A binder for this site on the YbjN domain-containing protein from Nevskiaceae had to cope with two kinds of chemistry at once. The target's strands displayed aromatic and aliphatic side chains, while the neighboring loops carried polar groups and charges of both signs.

Target sequence: MTATELLNSLSPDDVAEALRKAGYRASLGDTPSGPQIQSAAQGLGFFVAFGNELPSEVGRYADFSFHCWIAIEGSLPAGLIEGWNEGKRFARLFRRNQLLVLTMDVLVAGGVAPGNLQAQIEIWDRVIQDFLHHLKRPVSNSASSNASHGAPEAAPASAASA

Starting nanobody (VHH) sequence: EVQLQESGGGLVQAGGSLRLSCAASGSISNIESMGWYRQAPGKQREVVAVITSFGAEIYVDSVKGRFTISRDNAKNTVYLQMNSLKPEDTAVYYCNVDYKDPDRPSEWGKGTLVTVSS

Numbering is sequential along each chain and follows no antibody scheme. All structures and effects on binding were computed, not measured. Each design was made from the parent, the best sequence up to that point, and compared with it.

The first design changed S to D at position 33 in CDR1, where the serine only grazed target W69. Predicted affinity turned out much lower. The aspartate lay against W69 and formed a salt bridge with target R96, but the binder shifted, parting its E32 from R96 and its F54 from target F47. A charge beside the tryptophan may have cost more than the salt bridge repaid.

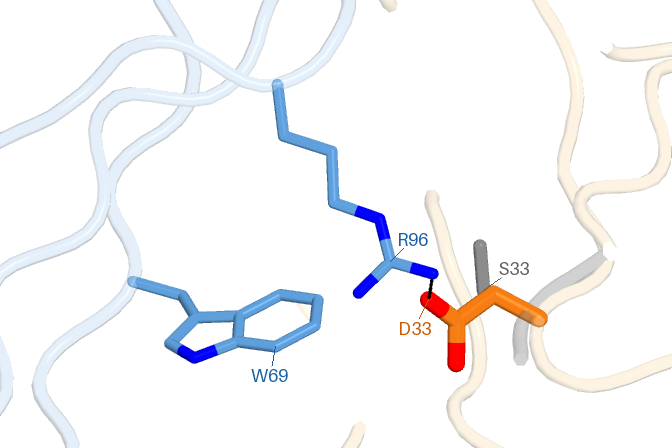
S to D at position 33, with the old side chain in gray, the new one in orange, and target W69 and R96 in blue. Throughout, dashed lines are the polar contacts of just the one model drawn; only those that persist from model to model count as bonds in the text.

Next, Y to M at position 59 was paired with D to Y at position 98. The old tyrosine had brushed target A71, and the aspartate target R96 and N97. Seemingly, the modelled affinity was lower than the parent's. M59 found no stable partner, while Y98 hydrogen-bonded to target N97 and the R96 backbone and touched L99. The binder moved, and its S53 lost a backbone hydrogen bond to target S33. Such losses may have outweighed the gains, though neither mutation could be blamed alone.

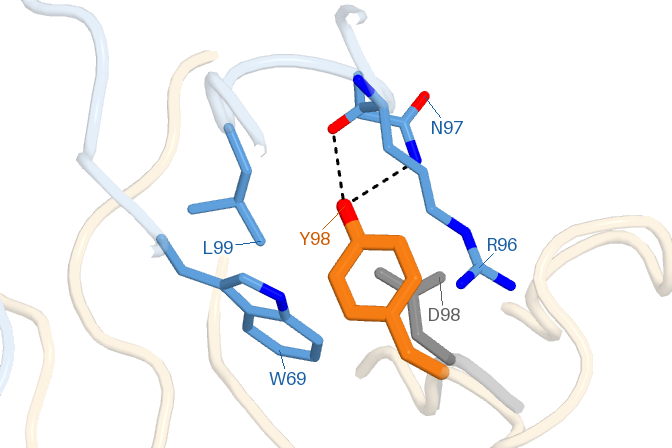
D to Y at position 98, with target W69, R96, N97 and L99.

D to P at position 98 replaced the same CDR3 aspartate, at the fringe of target R96 and N97. The predicted binding verdict was strongly unfavorable. No reliable bound arrangement emerged, so contacts offered no explanation. Proline restricts the backbone and might have distorted the loop.

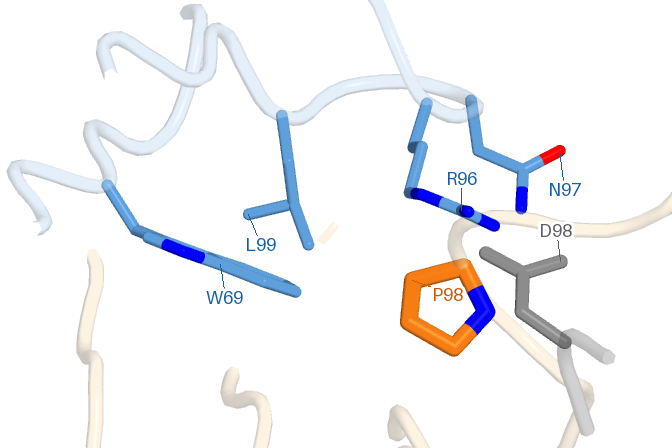
D to P at position 98, with target W69, R96, N97 and L99.

In CDR2, T to L at position 52 replaced a threonine that rested on target W69. This sequence was predicted to bind far more loosely. It could not be placed on the target with confidence, possibly because leucine needed more room than the position offered.

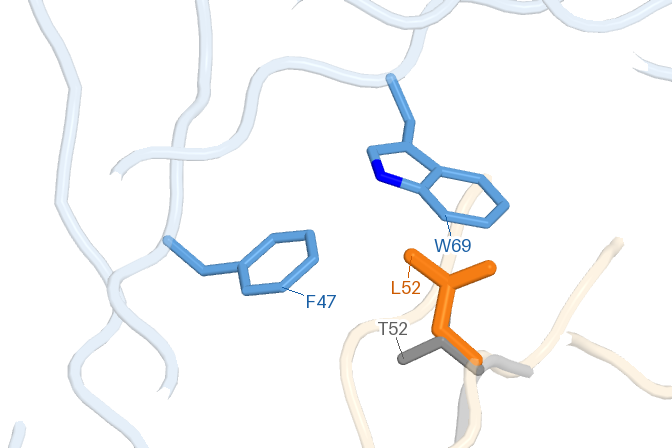
T to L at position 52, with target F47 and W69.

A to E at position 56 put a long acidic side chain where a methyl group had met target F47. Computed affinity came out essentially unchanged, and the parent was retained. The glutamate still touched F47, while a shift of the binder traded contacts elsewhere. The position apparently had space for a larger residue.

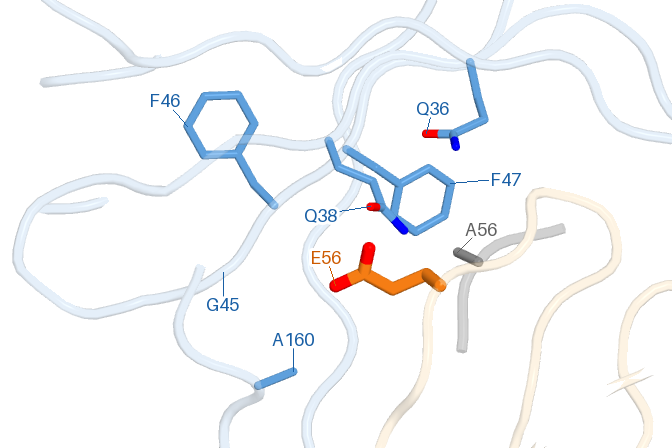
A to E at position 56, with target Q36, Q38, G45, F46 and F47.

Another design combined Y to R at position 59 with Y to T at position 99. Binder Y59 had skimmed target A71, and Y99 had used its backbone to hydrogen-bond with target R96. Predicted affinity appeared to be far below the parent's. With no dependable model of the complex, the cause remained unclear and could have involved either mutation.

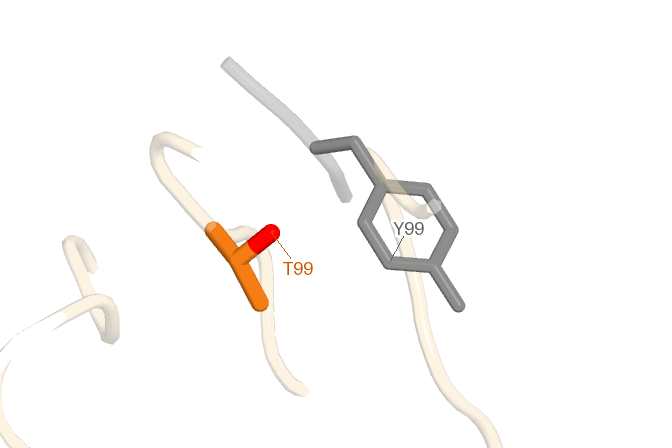
Y to T at position 99, with no target residue near enough to be drawn.

N to K at position 96 lengthened a CDR3 residue that had only just reached target N97. For this mutation, the computed verdict was unfavorable. The lysine hydrogen-bonded to N97, and other polar contacts formed as the binder moved. However, framework residues Y37 and V47 came away from target N97 and A71, respectively, suggesting that their packing was worth more than the new bonds.

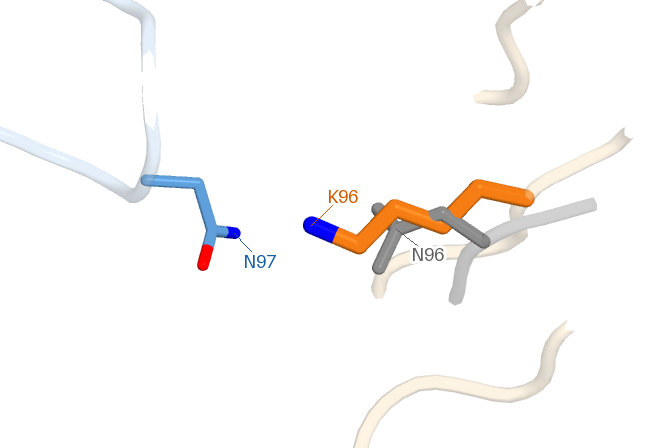
N to K at position 96, with target N97.

S to Y at position 53 enlarged a CDR2 residue whose backbone hydrogen-bonded to target S33. The resulting sequence was expected to bind more loosely. The tyrosine leaned on that serine, but the binder shifted and the bond was lost. Ring packing was probably a poor substitute at this polar loop.

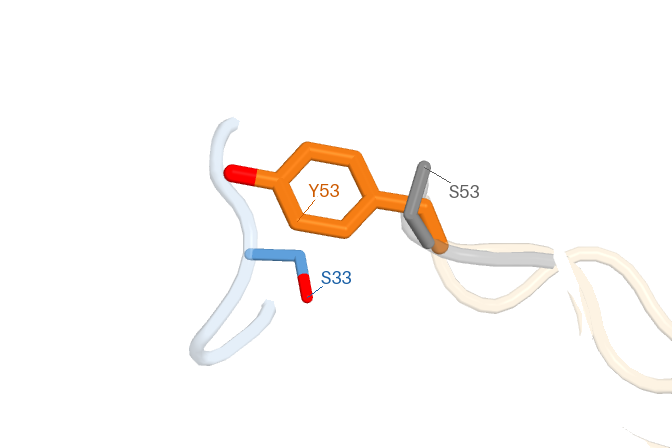
S to Y at position 53, with target S33.

E to G at position 32 was tried together with T to I at position 52. Both original residues lay against target W69, and the glutamate also touched target R96. Predicted affinity proved much lower. No trustworthy placement was found. Removing one side chain and enlarging another may have spoiled the fit around the tryptophan, but their effects could not be separated.

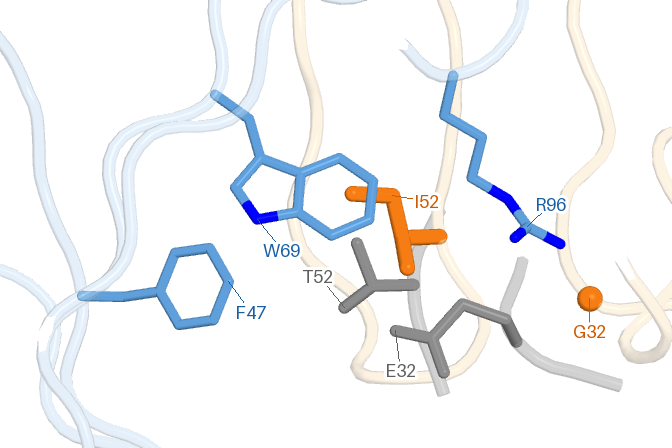
T to I at position 52 and E to G at position 32, with target F47, W69 and R96.

F to H at position 54 exchanged the CDR2 ring that sat on target F47 and A49. This variant's modelled affinity seemed higher, and it became the parent. In a shifted pose, histidine kept both contacts, reached target S33 and Q36, and hydrogen-bonded to the backbone of that serine. Binder S106 also gained a hydrogen bond to target N97. A ring with polar nitrogens plausibly suited this boundary between nonpolar strand and polar loop.

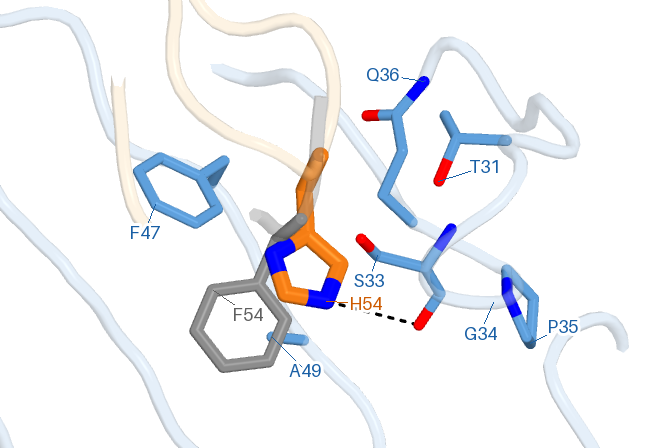
F to H at position 54, with target S33, Q36, F47 and A49.

On this parent, S to Y at position 33 was combined with A to F at position 56. The serine had been touching target W69, and the alanine target F47. The predicted verdict was favorable, and both mutations were carried forward. Binder Y33 packed against target W69 and L99 and hydrogen-bonded to N97. Binder F56 spread over target Q38, G45, F46, F47 and A159. The larger rings probably covered surface that the small residues had left open, though the share of each was unknown.

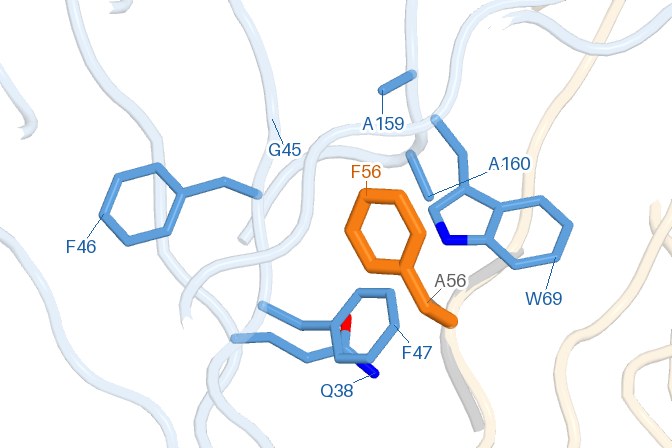
A to F at position 56, with target Q38, G45, F46, F47, W69 and A159.

I to V at position 58 trimmed one carbon from a CDR2 side chain lying along target W69, I70 and A71. This sequence was predicted to bind more tightly and became the parent. Valine kept those partners and added target L99, while binder F56 exchanged target Q38 for W69. The shorter side chain may have let the surrounding nonpolar groups settle together.

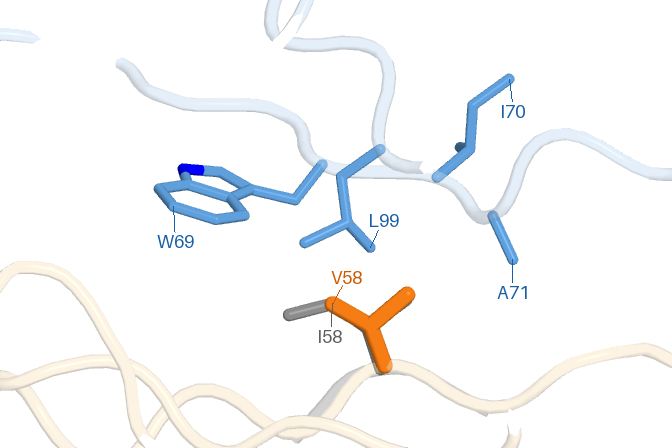
I to V at position 58, with target W69, I70, A71 and L99.

F to Q at position 56 put an amide in place of the ring touching target G45, F46, F47 and W69. Computed affinity turned out lower. Of those partners, glutamine kept only F47, and binder H54 lost its hydrogen bond to the target S33 backbone. Like alanine and glutamate earlier, glutamine covered little of this patch, which suggested that the ring's broad contact mattered.

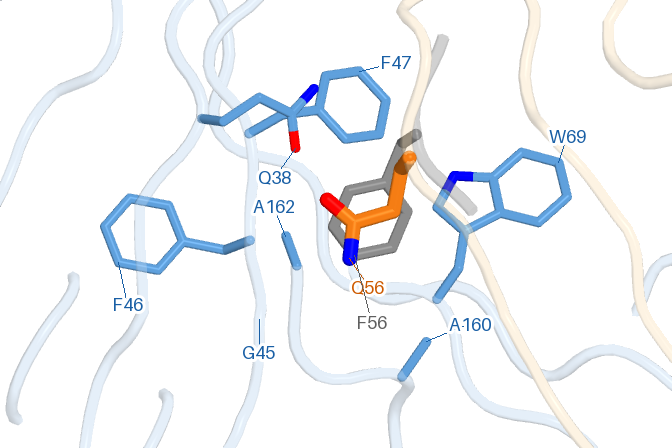
F to Q at position 56, with target Q38, G45, F46, F47 and W69.

V to E at position 58 came with N to G at position 96. The valine had nestled among target W69, I70, A71 and L99, while the asparagine grazed target N97. Affinity, as modelled, appeared far lower than the parent's. The binding geometry was too uncertain to interpret. Burying a charge among nonpolar groups was a plausible cause, but the glycine could also have contributed.

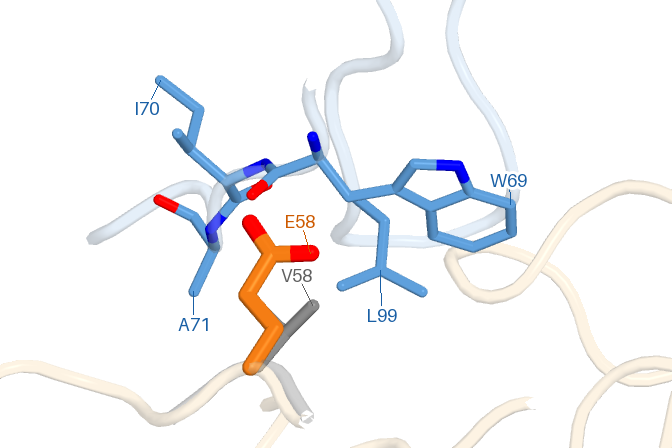
V to E at position 58, with target W69, I70, A71 and L99.

V to M at position 58 offered a longer, flexible side chain to the valine's partners, target W69, I70, A71 and L99. The computed verdict was strongly unfavorable. Methionine kept all but L99, and binder V60 gained contact with target A71. These modest changes did not explain so large a drop, although valine's advantage over both isoleucine and methionine pointed to a preference for compactness.

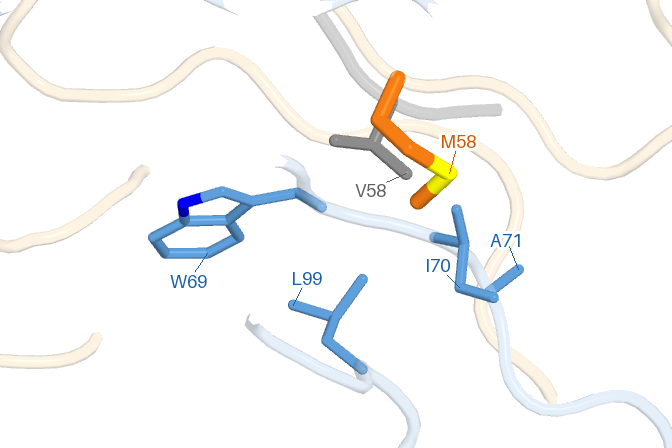
V to M at position 58, with target W69, I70, A71 and L99.

T to I at position 52 was then made alone, replacing the threonine beside target W69. This sequence was predicted to hold the target more loosely. Isoleucine touched target F47 as well as W69, but binder S53 and H54 lost their hydrogen bonds to target S33, and binder F56 left W69. As with leucine, extra bulk was a likely problem, here appearing to unsettle its CDR2 neighbors.

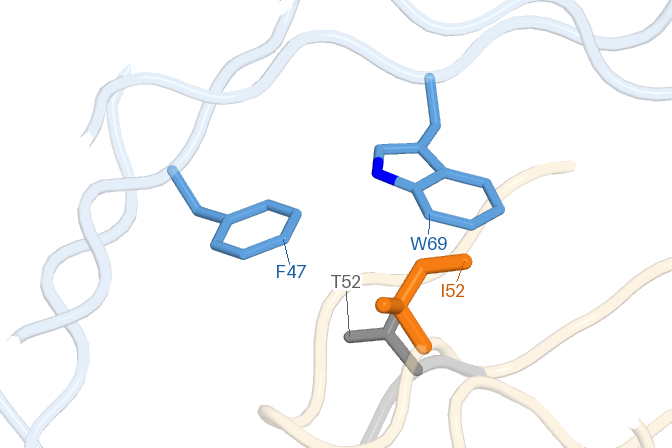
T to I at position 52, with target F47 and W69.

H to E at position 54 was paired with Y to W at position 59. The histidine had contacted target S33, Q36, F47 and A49, while the tyrosine brushed target A71. Predicted affinity came out much lower. Glutamate hydrogen-bonded to target S33, Q36 and, through its own backbone, Q38, but no longer packed against F47 or A49. The new tryptophan scarcely met A71. Losing the ring at position 54 may have outweighed the added bonds, though that mutation was not tested alone.

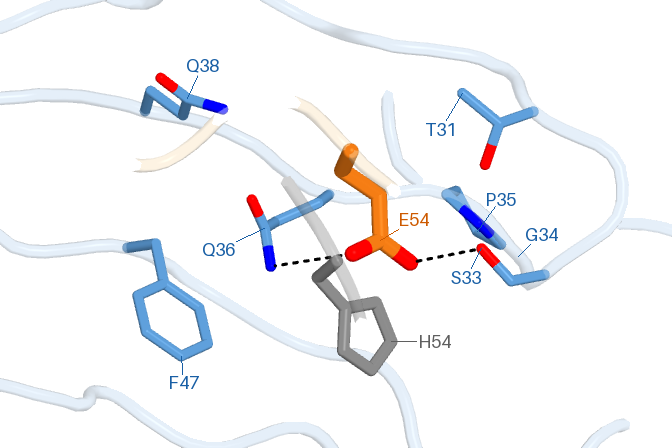
H to E at position 54, with target S33, Q36, Q38 and F47.

Y to F at position 99 removed the hydroxyl from a CDR3 residue whose backbone bonded to target R96. Seemingly, the computed affinity was about the same, and the parent stayed. The backbone bond survived. Binder Y37 gained a hydrogen bond to the target Q98 backbone, while binder E32 lost its salt bridge with R96. The hydroxyl probably contributed little.

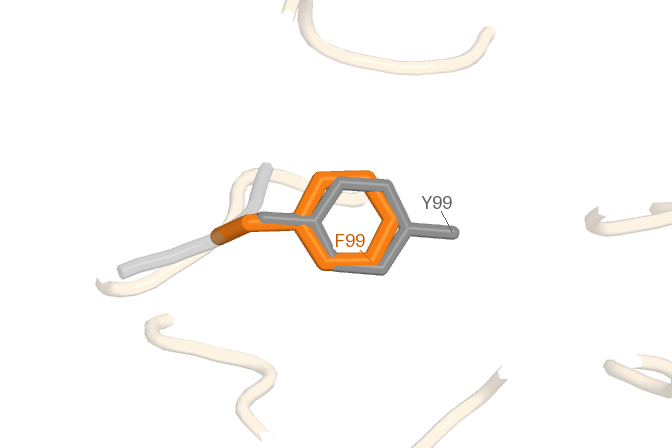
Y to F at position 99, with no target residue near enough to be drawn.

The best design overall carried S to Y at position 33, F to H at position 54, A to F at position 56 and I to V at position 58. Its interface was modelled with confidence, and its predicted binding was far better than that of the starting nanobody.

Final sequence: EVQLQESGGGLVQAGGSLRLSCAASGSISNIEYMGWYRQAPGKQREVVAVITSHGFEVYVDSVKGRFTISRDNAKNTVYLQMNSLKPEDTAVYYCNVDYKDPDRPSEWGKGTLVTVSS

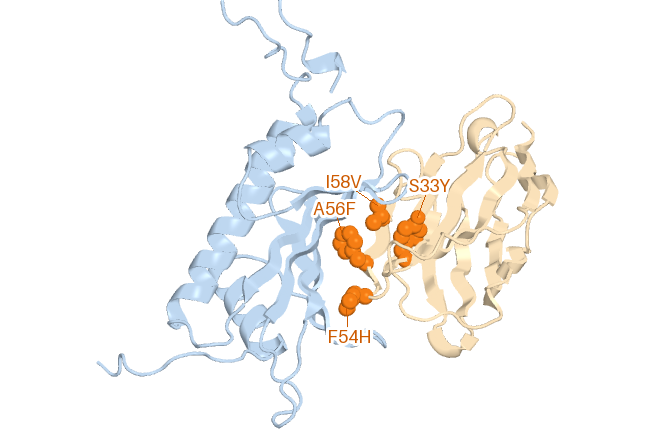
The whole final complex, with the target in pale blue, the binder in pale orange and the side chains that differ from the start as orange spheres.

Taken together, the predictions favored close packing over target F47, W69 and L99, bordered by hydrogen bonds. The binder's CDR2 carried much of this interface, with small residues at positions 52 and 53, a polar ring at 54, a broad aromatic side chain at 56 and a compact aliphatic one at 58. In CDR1, tyrosine at 33 joined the packing and reached target N97, although its benefit was never isolated. Around this core, binder E32 and D98 formed salt bridges with target R96, framework Y37 and V47 rested against target Q98, and position 99 accepted either tyrosine or phenylalanine.

The predictions disfavored added bulk at binder positions 52 and 53, longer side chains at 58, aspartate at 33, lysine at 96 and proline at 98. Glutamate at 54 or 58 was also suspect, though each was seen only alongside another mutation. New polar contacts generally did not improve predicted binding when they came at the expense of the packing on the target's strands.